Designing a nanobody against a HigB family toxin

How can one binder suit a surface that sets charged side chains right beside greasy ones? Covering nonpolar groups is generally favorable, whereas covering a charge strips away its water, a cost that a polar partner must repay. Our site poses this problem across helices, strands and loops of the type II toxin-antitoxin system HigB family toxin from Persicobacter psychrovividus.

The target sequence: MVKTRNRIISDKVIREFLLKHPTAKHVFERWLFDAKRGIFKNFDDLQKTFRAPDKAGKNIVFNIGGNKYRLVADIRMTENRAIFYILFVGTHKAYDQIKAEEL

The starting nanobody, 119 residues long: QVQLVESGGGLVQAGGSLRLSCTASGRTSSILKMAWFRQAPGKEREFLATVFWTDDDTYYMDSVKGRFTISRDKGKNTVYLQMDSLKPEDTAVYYCTARLVFDLIKRYWGQGTQVTVSS

Predicted starting complex, target first:
Amino acid sequence: MVKTRNRIISDKVIREFLLKHPTAKHVFERWLFDAKRGIFKNFDDLQKTFRAPDKAGKNIVFNIGGNKYRLVADIRMTENRAIFYILFVGTHKAYDQIKAEEL
Amino acid sequence: QVQLVESGGGLVQAGGSLRLSCTASGRTSSILKMAWFRQAPGKEREFLATVFWTDDDTYYMDSVKGRFTISRDKGKNTVYLQMDSLKPEDTAVYYCTARLVFDLIKRYWGQGTQVTVSS
């Protein structure tokens, strides 16, 4: 059992997205579970838990549900925990309209 | 809600320096990070640099790295942009921006300050 818990700020962004995209619920719930429980001290640790995360400046881009969805977060990682500041949640098409490193 | 007011713009000769300031008021305890953008006439807005508010972590676009320095003074709720080795191409309106923890999707913008670099 992991004693240190990570924080997601804010789950509200994901819940609002899921109201419009209810079929995405299980893949985002899995992402949240992994993000809240993992031990992440650096980008390499993220790569061990998440498939093919990308850097965009200081931000991290996650592929959720295969290639269907994108989540962008500013992640502050310390020895004891990570804090995920969610800056964007959307479809792959919506993601193509933003510049993630500017978020 | 936060309000952002830029200052320090003006006319400067190429090779010179200028320091921009941006003071935040309102819900300043919620600031996650602040950033500078600029927009030259006829061009799209360009992201320049950001500073994370609590730990002073910074990021710069290659176009300004080494010449511009972003910094902040939490006590004054102020972010700075020190601009050195200025070029005519840096002529633009410079905008201060902020993201707040409780509404991270929204970006708050100042009114902008004009920087003009003469050759």
């Amino acid at each position: 059992m992991v004693k240190t818990r990570n924080r997601i700020i804010s789950d509200k962004v994901i819940r609002e997205f899921l109201l419009k995209h209810p079929t995405a619920k299980h893949v985002f719930e899995r992402w949240l579970f992994d993000a809240k429980r993992g031990i992440f001290k650096n980008f390499d640790d993220l790569q061990k838990t998440f498939r093919a995360p990308d850097k965009a400046g200081k931000n991290i881009v996650f592929n959720i549900g295969g290639n269907k969805y994108r989540l962008v977060a500013d992640i502050r990682m310390t020895e004891n925990r990570a804090i995920f500041y969610i800056l964007f949640v959307g479809t792959h098409k919506a993601y193509d309209q933003i510049k993630a490193e500017e978020l | 809600q936060v309000q952002l007011v830029e200052s320090g713009g003006g006319l400067v000769q190429a090779g010179g320096s200028l320091r921009l300031s941006c003071t935040a008021s309102g819900r300043t305890s919620s600031i996650l990070k602040m950033a500078w953008f600029r927009q030259a006439p006829g061009k799209e807005r360009e992201f320049l640099a950001t500073v994370f508010w609590t730990d002073d972590d910074t990021y710069y676009m290659d176009s300004v790295k080494g010449r511009f320095t972003i910094s902040r003074d939490k006590g004054k709720n102020t972010v700075y942009l020190q601009m050195d080795s200025l070029k005519p191409e840096d002529t633009a309106v410079y905008y201060c921006t902020a993201r707040l923890v409780f509404d991270l999707i929204k970006r708050y913008w100042g009114q902008g300050t004009q920087v003009t670099v003469s050759s």

Every structure and every effect of a substitution described here is computed, not measured. Numbering runs sequentially along each chain, without an antibody scheme.

At the outset, the binder's CDR1 loop meets target Asp74, Tyr85 and Leu103. CDR2 faces target Gly57, Lys58 and Arg76, CDR3 covers a nonpolar patch including target Ile9, Val13 and Leu87, and the framework touches the target's C-terminal stretch. Each mutant is made from the best design so far and compared with it.

1. Q: Is the D55W+R99I mutant predicted to bind more tightly than the starting design? A: No, far less tightly. Binder Asp55 in CDR2 normally forms a salt bridge with target Arg76, and binder Arg99 in CDR3 rests on target Leu103. The mutant cannot be placed reliably. Losing the charge pair may matter, but neither substitution can be singled out.

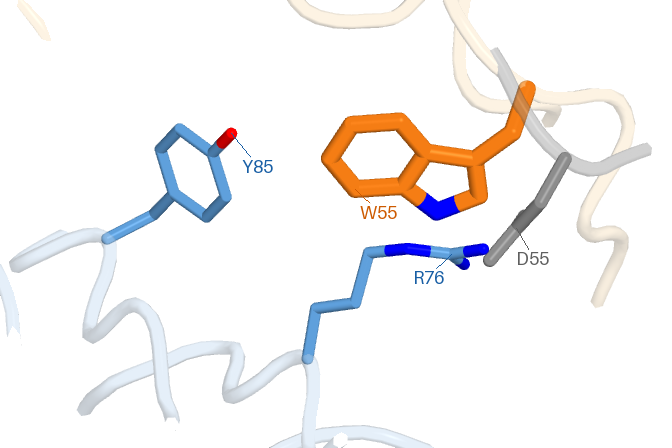
D55W near target Arg76 and Tyr85, with the old side chain gray, the new one orange and target residues blue. Only one of the repeated predictions is pictured each time, with dashes for its possible hydrogen bonds; the text goes by what most predictions agree on, which may be fewer bonds.

2. Q: Does L32K compromise recognition of the target? A: Yes, predicted recognition suffers severely. Binder Leu32 in CDR1 lies against target Tyr85, and with lysine no trustworthy complex emerges. A charged group probably sits poorly where leucine covers an aromatic ring.

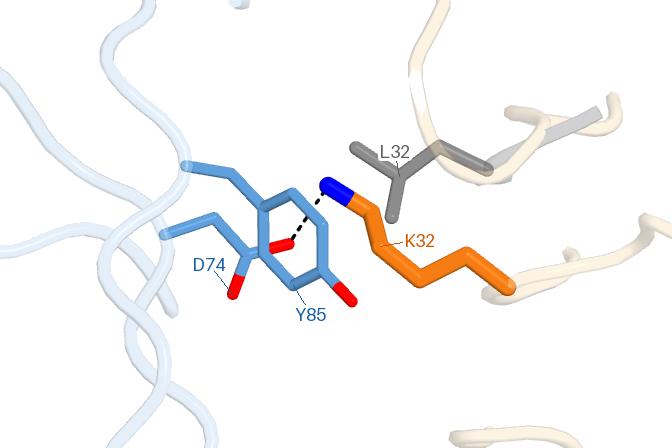
L32K with target Asp74 and Tyr85.

3. Q: Is L32E positive, negative or null for affinity? A: Strongly negative, by prediction. Again the leucine contact with target Tyr85 gives way to an uncertain arrangement. Since either charge fails, the likely issue is the loss of a nonpolar side chain.

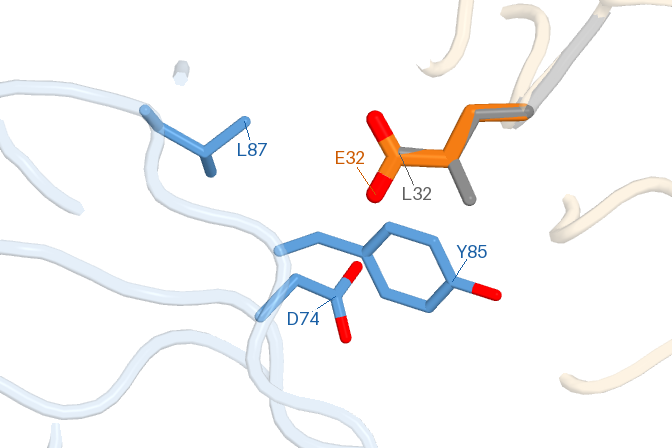
L32E, laid onto the earlier design's pose, with target Asp74, Tyr85 and Leu87.

4. Q: Could L32Q+D57E boost binding? A: No, it is expected to reduce binding sharply. Glutamine puts a polar amide in place of the leucine on target Tyr85, while glutamate lengthens the CDR2 acid that pairs with target Lys58 and Arg76. No dependable structure results, and either substitution could be responsible.

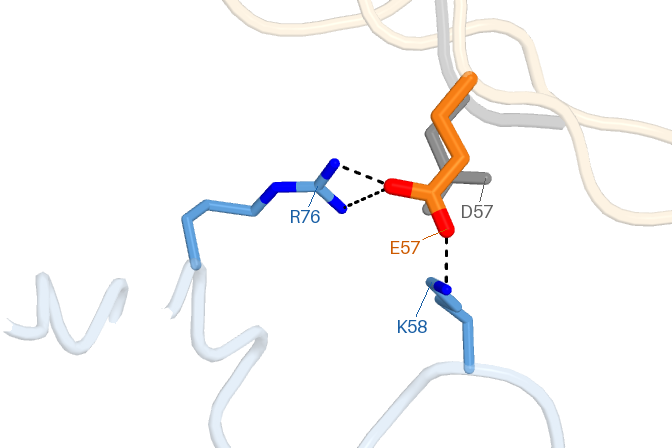
D57E with target Lys58 and Arg76.

5. Q: Does the Y59K mutant bind more tightly than the best design so far? A: No, its modelled binding is far weaker. Binder Tyr59 in CDR2 covers target Gly57 and Lys58. The mutant's position is unresolved, but replacing a broad ring with a positive charge beside a target lysine plausibly trades packing for repulsion.

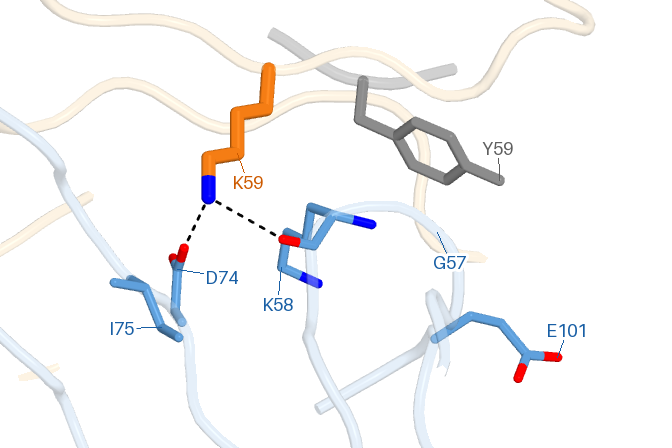
Y59K with target Gly57, Lys58, Asp74, Ile75 and Glu101.

6. Q: Does F52M+R99K compromise recognition? A: No, predicted recognition improves, and both substitutions are carried forward. In CDR2, binder Phe52 touches target Arg76, whereas Met52 also reaches target Lys58 and Asp74, perhaps through its flexibility. Binder Lys99 keeps the contact with target Leu103. Nearby, binder Asp57 gains packing against target Lys58 but loses its salt bridge to target Arg76. The credit belongs to the pair.

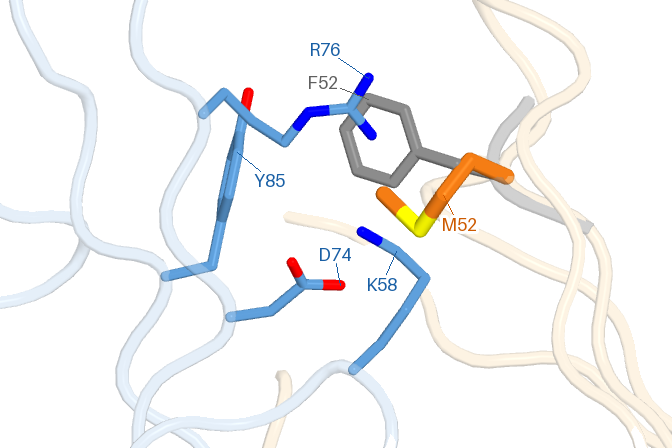
F52M with target Lys58, Asp74, Arg76 and Tyr85.

7. Q: How does L104P rate for affinity: positive, negative or null? A: Positive, as computed, so it is kept. Binder Leu104 in CDR3 contacts target Tyr85, Ile86 and Leu87; proline instead sits against target Ile9 and Tyr85. Its ring is nonpolar and restricts the backbone, so it may hold the loop in a suitable shape.

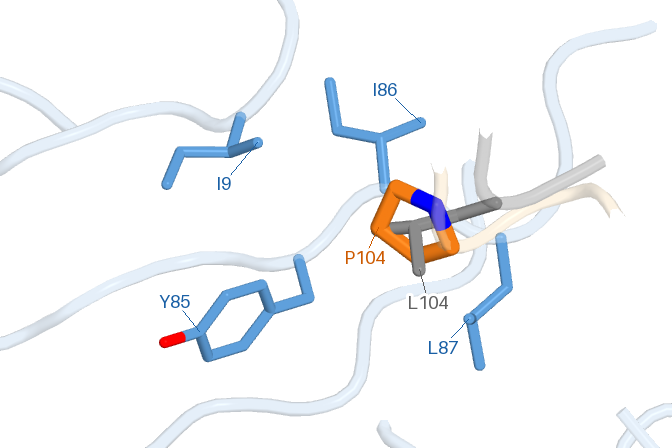
L104P with target Ile9, Tyr85, Ile86 and Leu87.

8. Q: Could Y59F strengthen binding? A: No, predicted binding stays about level, and tyrosine remains. Binder Tyr59 now touches target Gly57, Lys58 and Glu101, and phenylalanine loses only the glutamate contact. The ring seems to matter more than its hydroxyl.

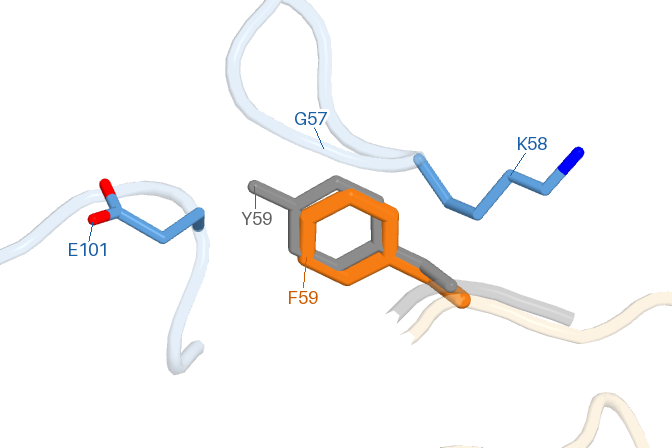
Y59F with target Gly57, Lys58 and Glu101.

9. Q: Is the Y59F+R107K mutant expected to bind more tightly? A: No, about as tightly, so it is set aside. Binder Phe59 behaves as before, and Lys107 in CDR3 preserves arginine's hydrogen bond to the backbone of target Glu102. Binder framework residues Phe37 and Phe47 gain contacts with target Glu102 and Glu101, respectively, without evident benefit.

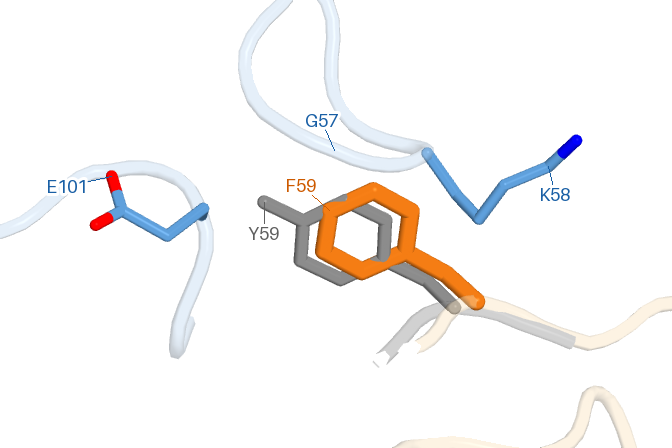
Y59F in this mutant, with target Gly57, Lys58 and Glu101.

10. Q: Does K33Y+F102Y impair recognition? A: Yes, greatly, in the prediction. Binder Lys33 in CDR1 forms a salt bridge with target Asp74 and hydrogen bonds to target Asn59 and the Leu103 backbone. Tyrosine keeps only the backbone bond and engages target Lys58, which loses contacts with binder Asp57 and Tyr59. Binder residue 102 in CDR3 merely grazes the target either way, making K33Y the likelier cause, though it is not isolated.

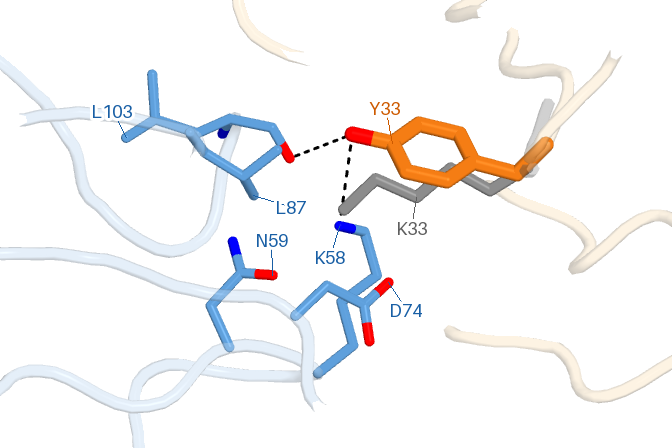
K33Y with target Lys58, Asn59, Asp74, Leu87 and Leu103.

11. Q: Is Y59S+F102L positive, negative or null for affinity? A: Strongly negative, as modelled. Binder Ser59 still meets target Lys58 but loses target Gly57 and Glu101, while binder residue 102 only brushes target Ile9 before and after. Loss of the ring at 59 would fit the earlier mutants, although F102L may contribute.

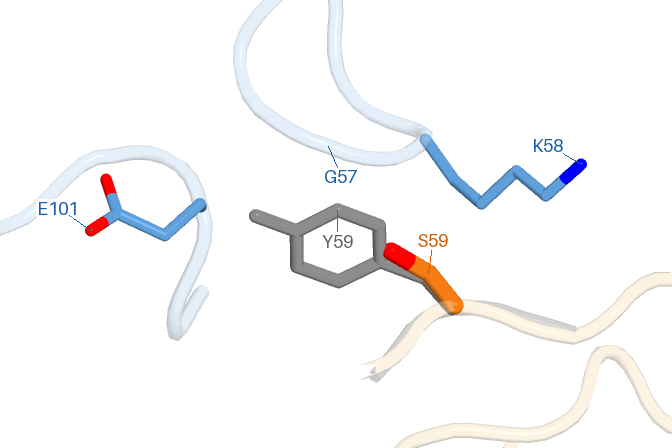
Y59S with target Gly57, Lys58 and Glu101.

12. Q: Could I105N boost binding? A: No, it is predicted to reduce it. Binder Ile105 in CDR3 nestles against target Val13 and Leu87; asparagine instead touches target Phe88 and hydrogen bonds to the target's Val89 backbone. Binder Lys33 also loses target Asn59 and Asp74. New contacts, including a salt bridge from binder Glu44 to target Lys99, apparently fail to compensate.

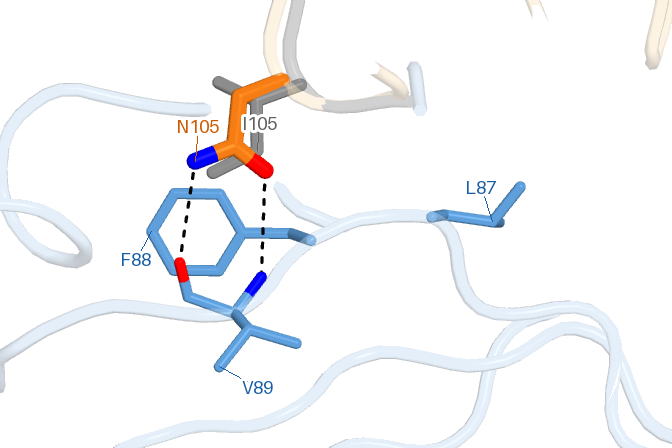
I105N, with the old binder laid onto the new pose, beside target Leu87, Phe88 and Val89.

13. Q: Does the K33L mutant hold the target more tightly? A: No, its computed binding is far weaker. Leucine only skims target Lys58 and cannot make lysine's polar bonds to target Asn59, Asp74 and Leu103. CDR2 contacts also rearrange, much as in the mutant containing K33Y. This lone substitution suggests that lysine's charged tip anchors the interface.

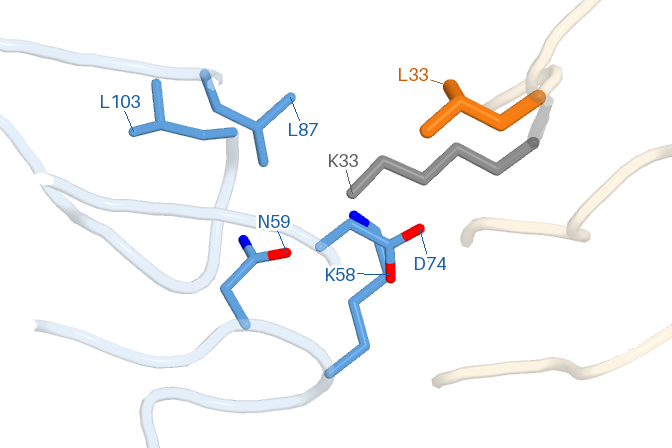
K33L with target Lys58, Asn59, Asp74, Leu87 and Leu103.

14. Q: Does T58N compromise recognition? A: No, predicted recognition is essentially unaffected, and threonine stays. Either side chain at this CDR2 position hardly reaches target Lys58, so there is probably little to gain or lose.

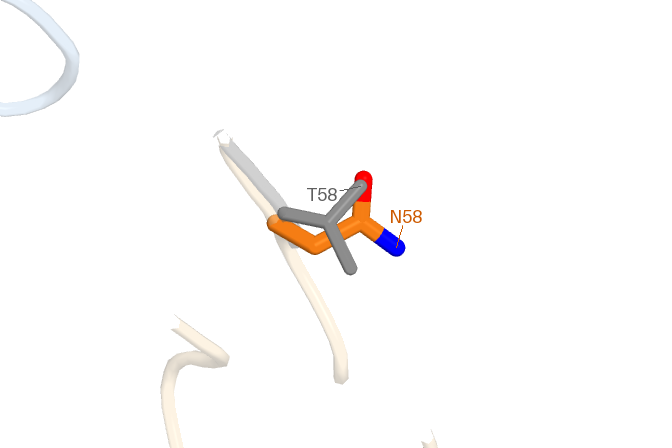
T58N, with no target residue close enough to be drawn.

15. Q: How does M52H rate for affinity: positive, negative or null? A: Positive, by prediction, and it is carried forward. Histidine retains methionine's packing against target Asp74 and Arg76 and adds a hydrogen bond to that arginine, with which binder Asp57 regains its salt bridge. A compact polar ring seems well suited to this charged patch.

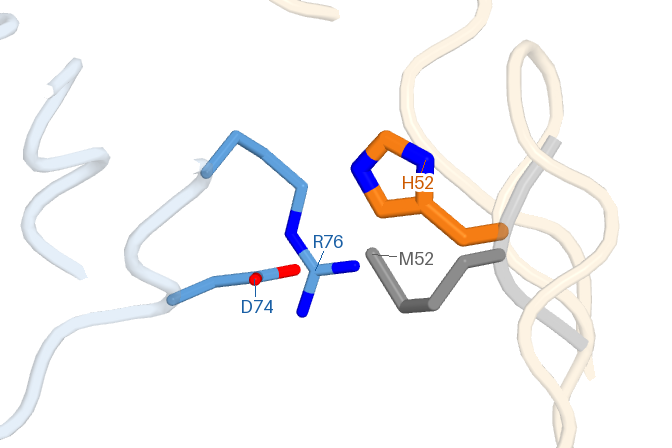
M52H with target Asp74 and Arg76.

16. Q: Could D57T+I105W enhance binding? A: No, it is expected to reduce binding. Binder Thr57 gives up aspartate's salt bridges to target Lys58 and Arg76. Binder Trp105 keeps target Val13 and Leu87 and also reaches target Ser10. The lost charge is a plausible cause, but tryptophan's bulk cannot be excluded.

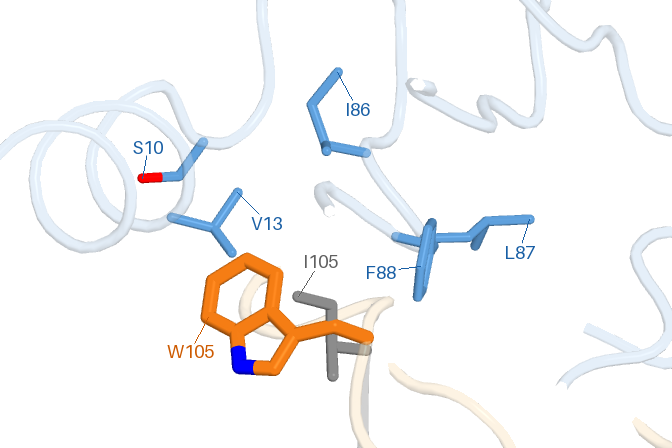
I105W with target Ser10, Val13, Ile86, Leu87 and Phe88.

The best design overall is mutant 15, which differs from the start by F52H+R99K+L104P. It is predicted to bind far better than the starting nanobody, with a confidently modelled interface.

Its sequence: QVQLVESGGGLVQAGGSLRLSCTASGRTSSILKMAWFRQAPGKEREFLATVHWTDDDTYYMDSVKGRFTISRDKGKNTVYLQMDSLKPEDTAVYYCTAKLVFDPIKRYWGQGTQVTVSS

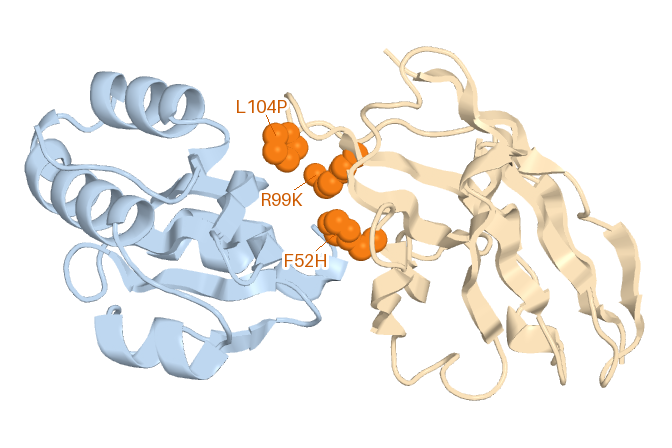
The whole final complex, target pale blue and binder pale orange, with side chains that differ from the start as orange spheres.

What, then, does this target want from a binder? On the charged side, the predictions favor matched polar partners: binder Lys33 for target Asp74, Asn59 and the Leu103 backbone, and binder His52 to pack against and hydrogen bond with target Arg76. They also support keeping binder Asp55 and Asp57 opposite the target's positive charges, though these acids are only ever changed alongside other residues.

For packing, the predictions favor binder Leu32 on target Tyr85, an aromatic ring at binder position 59 over target Gly57 and Lys58, and binder Pro104 and Ile105 on the nonpolar patch. Binder Lys99 fits against target Leu87 and Leu103, with its own contribution unknown, while binder positions 58 and 107 appear to tolerate conservative changes. The predictions argue against a charge at binder position 32, removing the lysine at 33 or the ring at 59, and a polar amide at 105.